The target is the Pru domain of rpn1302, the Schizosaccharomyces pombe homolog of the proteasomal ubiquitin receptor ADRM1.

Target sequence: RGKYGLVSVKAGKLQRKPGTNILQADHRKGVIYMQMASDELLHFYWKERARVSREVEDDYIIFPEEAEFIKIDECTTGRVYALKFKSSSQIHFYWMQEYSDEKDKETASLINQLIADP

Starting nanobody, numbered sequentially along its chain: AVQLQASGGGFVQPGGSLRLSCAASGFTFSVYIDGWFRQAPGKEREFVSYINGEGGRTYYADSVKGRFTISRDNSKNTVYLQMNSLRAEDTATYYCAKAYYGEGSGTSRSKLYWGQGTQVTVSS

Predicted complex (target, then binder):
């Protein structure tokens, strides 16, 4: 956990139910973190926090300004965000799991700053 | 067997121009990003430029903006880097790379492929 690189935030995943606009939570406790990896590119990772292994479940390479991390205001809980890619139809949904939402906006801003200038 | 072949490097005087090419083969996906990177001796590899799938969206590092132009010819599956007004600090090995993202349900991982480098030397 202390090795999660440039930014980390406790977050779970959501999946869009096929054929609908409904997002269904994956109830696992997870973490988003970002690093400049050994390939010298910015990586956006997700893994389950309880896993002992360092292996990540999701690993996305992000070129400068090629994605956005945006709040999904349509979700009334107010803590749903998406990683949206600009060169593809890829979109990945997350819900913030930190104890308080006080830092959610600041964390999203930092993620976007890293995407803009890794 | 995905392969990227970078070529077009050479020796040039300051103020000169070179055009690098990156020919790709073995790719079956249509959604991807092509990038150019460079590495000078004793320095970390740095980002130079990228172009997205249909060639509409380009991005340049500040150090090369206005001097370098990335483009693509999809009929040849080739990406170009036109380098004008070259300076001594542009001396480096230049690498092309291709990253792509799955379609449909998506993938959990981006895939990244690197070409062999081509040397660019700018010296009087």
């Amino acid at each position: 956990r202390g090795k999660y690189g440039l930014v980390s935030v406790k977050a779970g995943k959501l999946q869009r139910k096929p054929g609908t606009n409904i997002l269904q939570a994956d109830h696992r406790k997870g973490v988003i973190y970002m690093q400049m990896a050994s390939d010298e590119l910015l990586h956006f990772y997700w893994k389950e926090r309880a896993r002992v292994s360092r292996e990540v479940e999701d690993d996305y390479i992000i070129f400068p300004e090629e994605a956005e991390f945006i709040k999904i205001d349509e979700c009334t809980t107010g803590r749903v965000y998406a990683l949206k890619f600009k060169s593809s139809s890829q979109i990945h949904f997350y819900w913030m799991q930190e104890y308080s939402d006080e830092k959610d906006k600041e964390t999203a801003s930092l993620i976007n700053q890293l995407i803009a200038d890794p | 067997a995905v392969q990227l072949q970078a070529s077009g490097g050479g020796f040039v005087q300051p103020g000169g121009s070179l055009r690098l090419s990156c020919a790709a083969s073995g790719f079956t996906f249509s959604v991807y990003i092509d990038g150019w990177f460079r590495q000078a001796p004793g320095k970390e590899r740095e980002f130079v430029s990228y172009i997205n799938g249909e060639g509409g969206r380009t991005y340049y590092a500040d150090s090369v903006k206005g001097r370098f132009t990335i483009s693509r010819d999809n009929s040849k599956n080739t990406v170009y880097l036109q380098m004008n007004s070259l300076r001594a600090e542009d001396t480096a090995t230049y690498y092309c790379a291709k990253a792509y993202y799955g379609e449909g349900s998506g993938t959990s991982r981006s895939k990244l492929y690197w070409g062999q480098g081509t040397q660019v030397t700018v010296s009087s």

All structures and binding effects here are predicted by computation rather than measured.

## Trial 1: T107S

Binder T107, in CDR3, only grazes target Y60, Q90 and H92. Does T107S outperform the parent sequence? No, it is predicted to underperform and is dropped. Serine hydrogen bonds to the backbone of target E57, but binder Y59, S108 and L112 lose some packing, which may outweigh the new bonding.

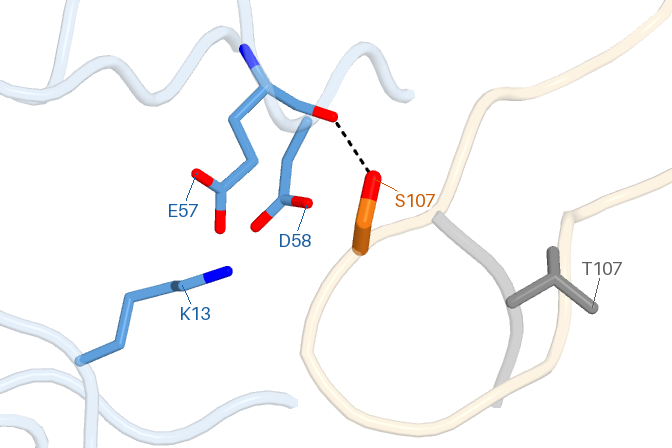
T107S near target K13, E57 and D58, with the old binder overlaid on the new pose, the old side chain gray, the new one orange and target residues blue. In every panel, a dashed line is a polar contact in that particular model; the discussion ignores those that don't recur across predictions.

## Trial 2: Y50M+S108I

Binder Y50, in CDR2, lies against target F63 and P64 and hydrogen bonds to E66 and the P64 backbone. In CDR3, S108 bonds to target D58 and pairs backbones with D59. What does Y50M+S108I do to affinity?

Predicted affinity falls sharply, and the pair is discarded. No reliable pose emerges. Losing the tyrosine's ring and hydroxyl is a plausible cause, but either edit could be responsible.

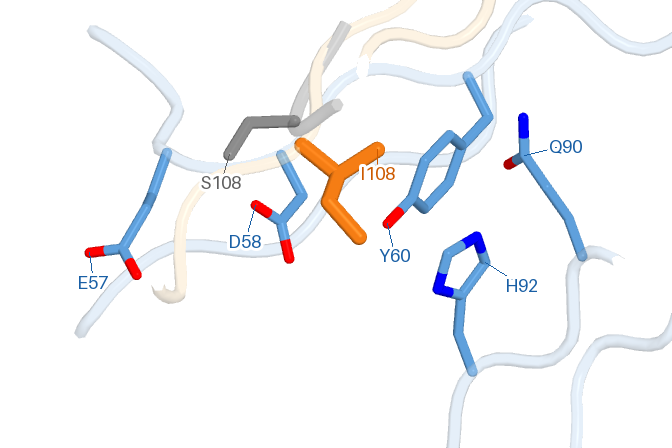
S108I among target E57, D58, Y60, Q90 and H92.

## Trial 3: V31P+T107S+L112I

Binder V31, in CDR1, brushes target S88. In CDR3, T107 grazes target Y60, Q90 and H92, while L112 rests on target D39, L41 and I61. Does V31P+T107S+L112I help, hurt or do neither?

It helps predicted binding slightly and becomes the parent sequence. Proline settles against target S88, serine has no lasting contact, and isoleucine keeps target I61. Since T107S alone hurts, the gain probably involves one or both of its companions.

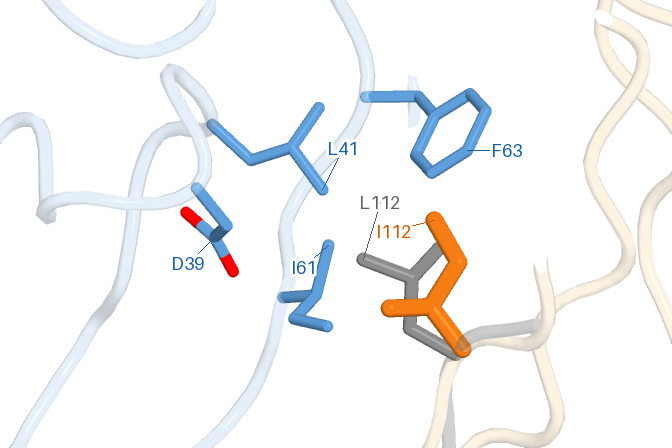
L112I beside target D39, L41, I61 and F63.

## Trial 4: I33Y+R109N

Binder I33, in CDR1, touches target F63 and E66. In CDR3, R109 forms salt bridges with target E55 and D59 and bonds to the V56 backbone. Does I33Y+R109N beat the parent sequence?

No, it is predicted to bind slightly less well and is set aside. Tyrosine adds a hydrogen bond to target E66, and asparagine bonds to the backbone of target E57 and D59. The whole pose shifts, so the cost is hard to assign.

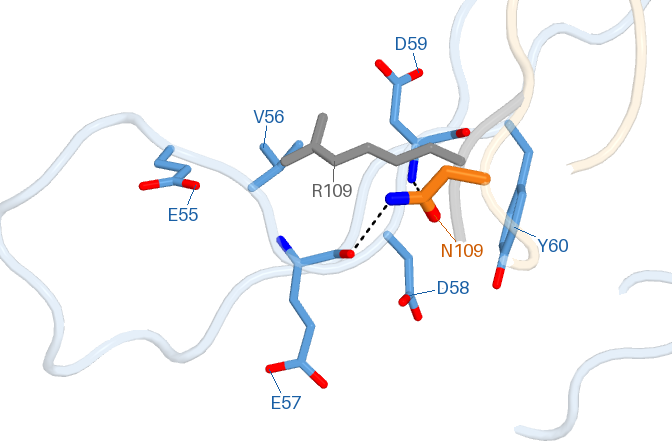
R109N along target residues E55 to Y60.

## Trial 5: S108R

Binder S108 now pairs backbones with target D59 and leans on Y60. How does S108R affect affinity? It leaves predicted affinity about where it is, and serine stays. Arginine keeps the pairing and reaches target D58 and H92, but binder R109 loses its salt bridge to target D59, so gains and losses may cancel.

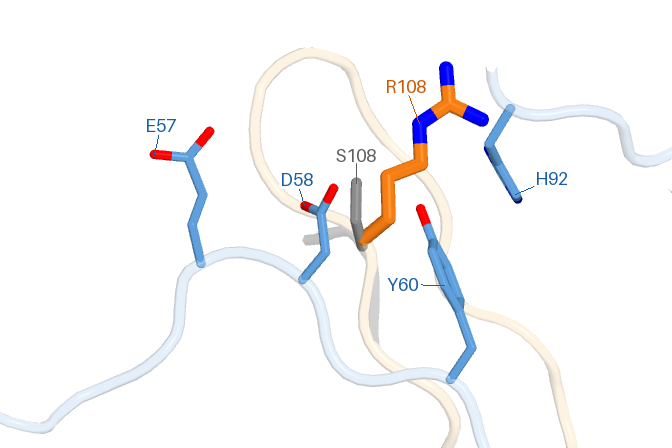
S108R with target E57, D58, Y60 and H92.

## Trial 6: S110T

Binder S110, in CDR3, runs along a target strand, pairing backbones with D59, touching Y60 and I61, and bonding to the I61 backbone. Is S110T helpful, harmful or neutral?

It helps predicted binding and is carried forward. Threonine keeps all of serine's contacts, and binder I112 now reaches target F63. The likely advantage is that threonine retains the hydroxyl while its branch at the beta carbon favors an extended, strand-like backbone.

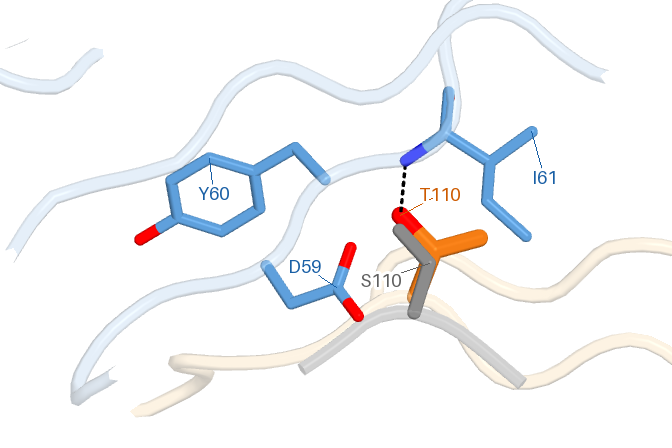
S110T against target D59, Y60 and I61.

## Trial 7: S108V

Binder S108 meets the same strand, touching target D58 and pairing with D59. Is it fair to say S108V outperforms the parent sequence?

No, its modelled binding is weaker, and it is dropped. Valine extends the backbone bonding to target E57 and D58 and touches Y60, but binder N52 loses target S87 and binder I112 loses target F63. A beta-branched residue here may seat the loop at the expense of other contacts.

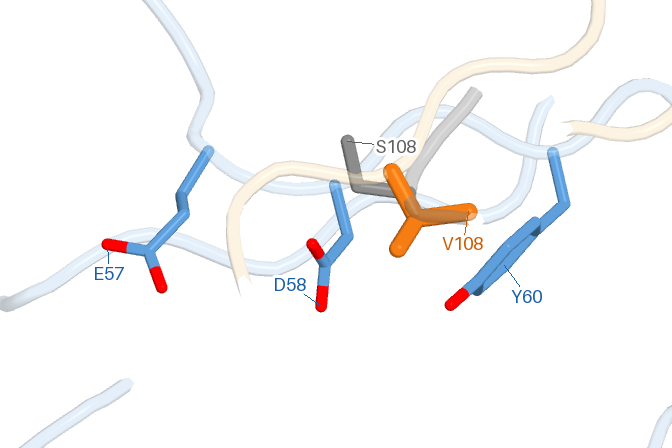
S108V beside target E57, D58 and Y60.

## Trial 8: G102I

Binder G102, in CDR3, hydrogen bonds through its backbone to target Q90. What happens to affinity with G102I?

Predicted affinity rises, and the edit joins the parent sequence. Isoleucine itself makes no persistent target contact. Instead, binder Y32 touches target E66 and takes over from binder Y101 in bonding to the backbone of target I61. Replacing a flexible glycine may reshape the loop, making the benefit indirect.

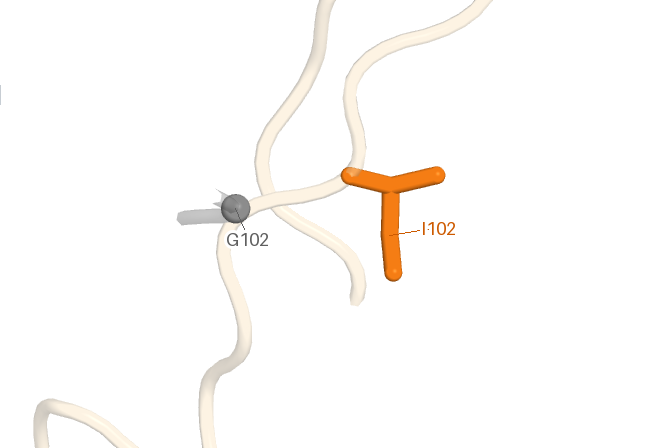
G102I, with the old binder overlaid on the new pose and no target residue near enough to draw.

## Trial 9: G53V

Binder G53, in CDR2, has no regular partner on the target. Does G53V help, hurt or make no difference? It is predicted to be neutral, so glycine stays. Valine finds no partner either, which probably explains the indifference, although binder Y32 trades target I61 and E66 for S87 and Q90.

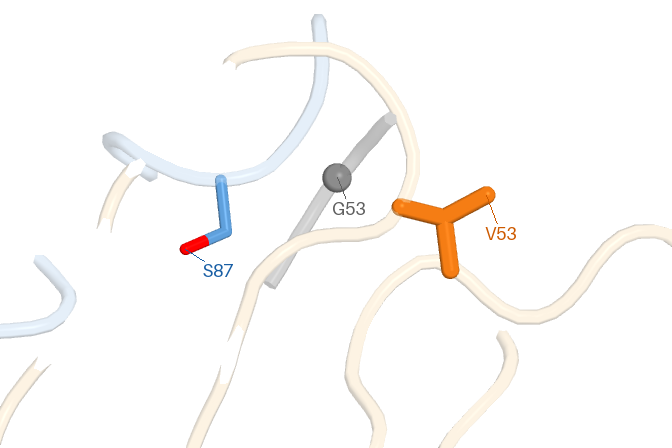
G53V near target S87.

## Trial 10: S105G+R109A

In CDR3, binder S105 has no lasting target contact, and R109 by now only rests against target D59, without salt bridges. Does S105G+R109A improve on the parent sequence?

Yes, predicted binding improves slightly, and both edits are kept. Glycine has no partner and alanine still touches target D59, so the contacts do not explain the gain. They do suggest that the arginine is dispensable at this stage.

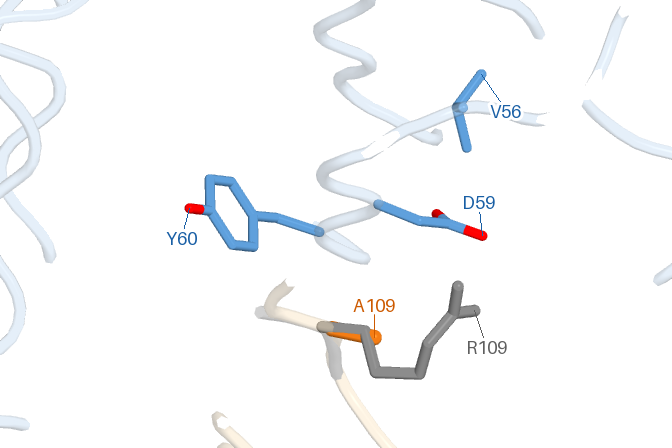
R109A with target V56, D59 and Y60.

## Trial 11: N52I

Binder N52, in CDR2, sits against S87 in a target loop. What does N52I do to affinity? It greatly reduces predicted affinity and is rejected. Isoleucine still touches target S87, while binder I33 loses that contact and framework R45 loses its bond to target D39. A branched hydrophobic group may suit this polar spot poorly, though the contacts hardly explain so large a drop.

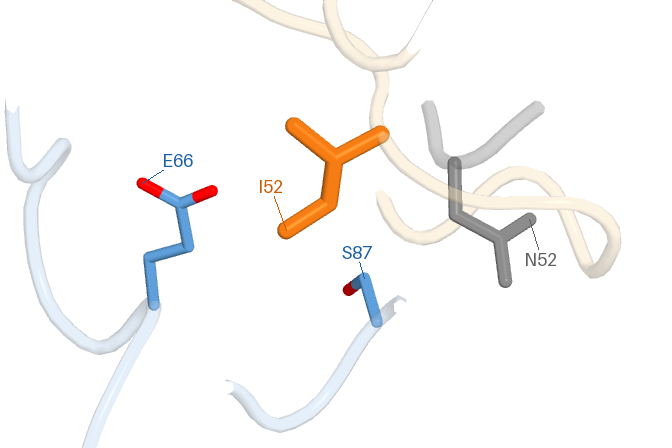
N52I near target E66 and S87.

## Trial 12: T110L

Binder T110 bonds to the backbone of target D59 and I61 and nestles against Y60 and I61. How would you rate T110L: helpful, harmful or neutral? It badly hurts predicted binding, and threonine stays. There is no dependable pose to inspect, but leucine lacks the hydroxyl and may be too bulky to let the backbones meet.

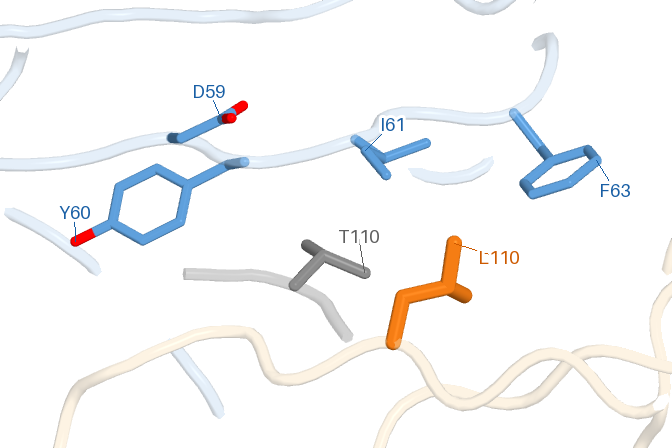
T110L with target D59, Y60, I61 and F63.

## Trial 13: T110S

T110S keeps the binder's hydroxyl beside target D59, Y60 and I61 and removes only a methyl group. Does this reversal outperform the parent sequence?

No, it is predicted to bind far less well, and threonine again stays. Serine makes the same local contacts, yet binder Y32, I33 and F37 lose target S88, S87 and F63 respectively. Together with trial 6, this suggests that the methyl steadies the strand and how the binder sits.

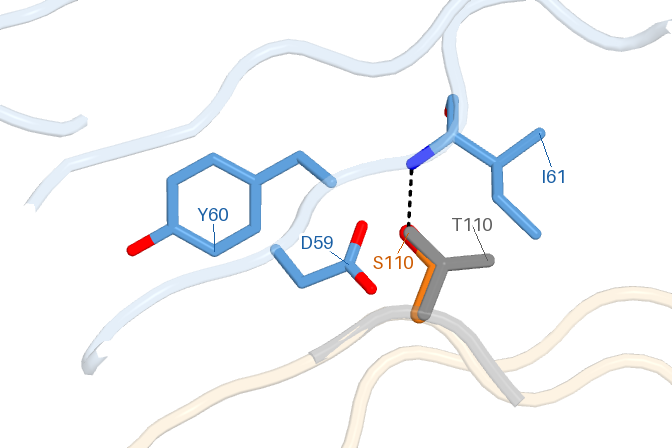
T110S against target D59, Y60 and I61.

## Trial 14: Y101N

Binder Y101, in CDR3, spreads across target Y60, Q90 and H92. Where does Y101N take affinity? Predicted affinity hardly moves, and the edit is not adopted. Asparagine retains only target Q90, so the ring apparently contributes less than its broad footprint suggests.

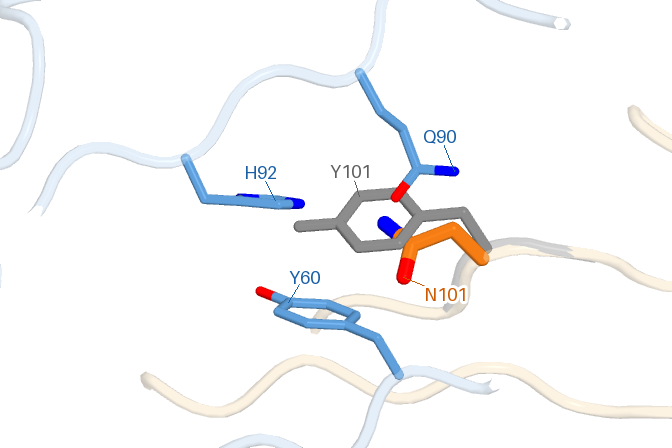
Y101N near target Y60, Q90 and H92.

## Trial 15: S108R

Binder S108 now bonds through its backbone to target E57, D58 and D59, and through its side chain to D58 and Y60. In this setting, does S108R help, hurt or do neither?

The prediction is neutral again, and serine remains. Arginine bonds to target Q15 but approaches the positive charge of target K13. The backbone bonds survive, which may be why the swap is tolerated.

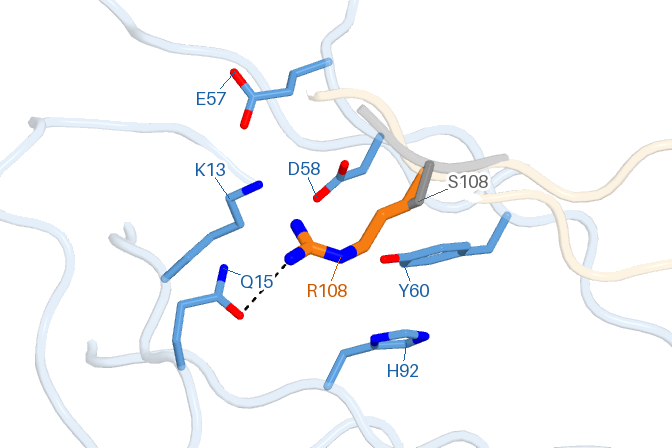
S108R among target K13, Q15, E57, D58, Y60 and H92.

## Trial 16: Y32K+S107R+A109N

Binder Y32, in CDR1, bonds to the backbone of target I61 and touches E66 and S88. Binder S107 and A109 rest on target E57 and D59 respectively. Does Y32K+S107R+A109N surpass the parent sequence?

No, predicted binding is on par, and none of the edits is kept. Lysine preserves the backbone bond and forms a salt bridge with target E66, arginine forms one with target E55, and asparagine stays on target D59. The cost of stripping water from these charges may offset their attraction.

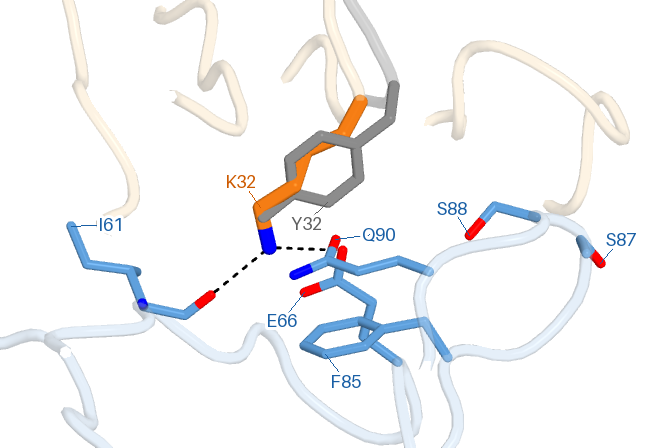
Y32K with target I61, E66, F85, S87, S88 and Q90.

## Trial 17: I112E

Binder I112, in CDR3, makes hydrophobic contact with target I61. What does I112E do to affinity? It lowers predicted affinity steeply and is discarded. No trustworthy pose results, but glutamate would probably put a charge against a nonpolar patch, with acidic target D39 nearby.

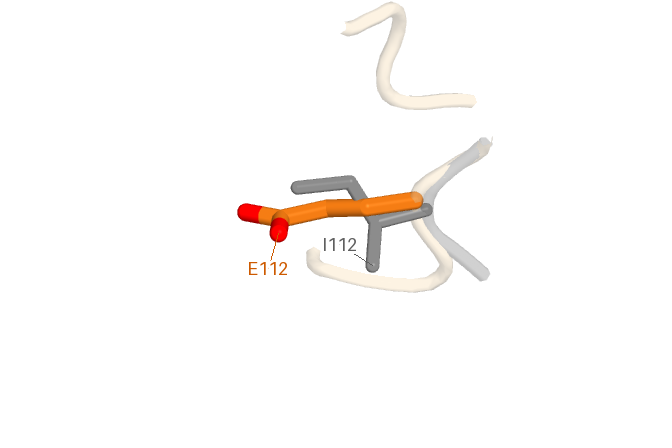
I112E, with the old binder overlaid on the new pose and no target residue close enough to show.

## What this target wants

The best design carries V31P+G102I+S105G+T107S+R109A+S110T+L112I and is predicted to bind far better than the start.

Final sequence: AVQLQASGGGFVQPGGSLRLSCAASGFTFSPYIDGWFRQAPGKEREFVSYINGEGGRTYYADSVKGRFTISRDNSKNTVYLQMNSLRAEDTATYYCAKAYYIEGGGSSATKIYWGQGTQVTVSS

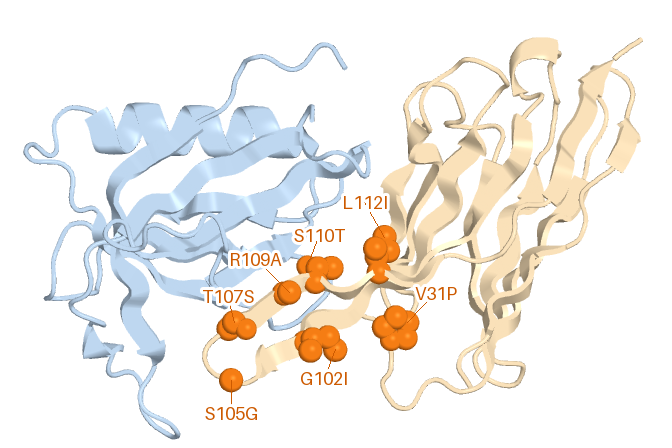
The final complex, with the target pale blue, the binder pale orange and side chains that differ from the start as orange spheres.

The predictions favor a CDR3 that pairs, through binder S108 and T110, with the target strand from E57 to I61. Threonine at binder position 110 is the clearest preference, over both serine and leucine. Position 108 suits serine and tolerates arginine, but fares worse with valine. Position 112 favors a hydrophobic residue such as isoleucine against target I61, and position 102 does better with isoleucine than glycine even without lasting contact.

Beside that strand, binder I33, F37, F47, Y50, Y59 and A99 cover target F63 and P64 with aromatic and aliphatic side chains, though none is tested alone. Binder Y32 bonds to the backbone of target I61, and binder N52 meets target S87, where the polar amide is strongly preferred to isoleucine.

Although the site is acidic, added positive charge brings no predicted gain. The predictions favor preserving the backbone pairing and hydrophobic cover while avoiding, on the binder, leucine's bulk or the loss of the methyl at 110, valine at 108, isoleucine at 52 and a negative charge at 112.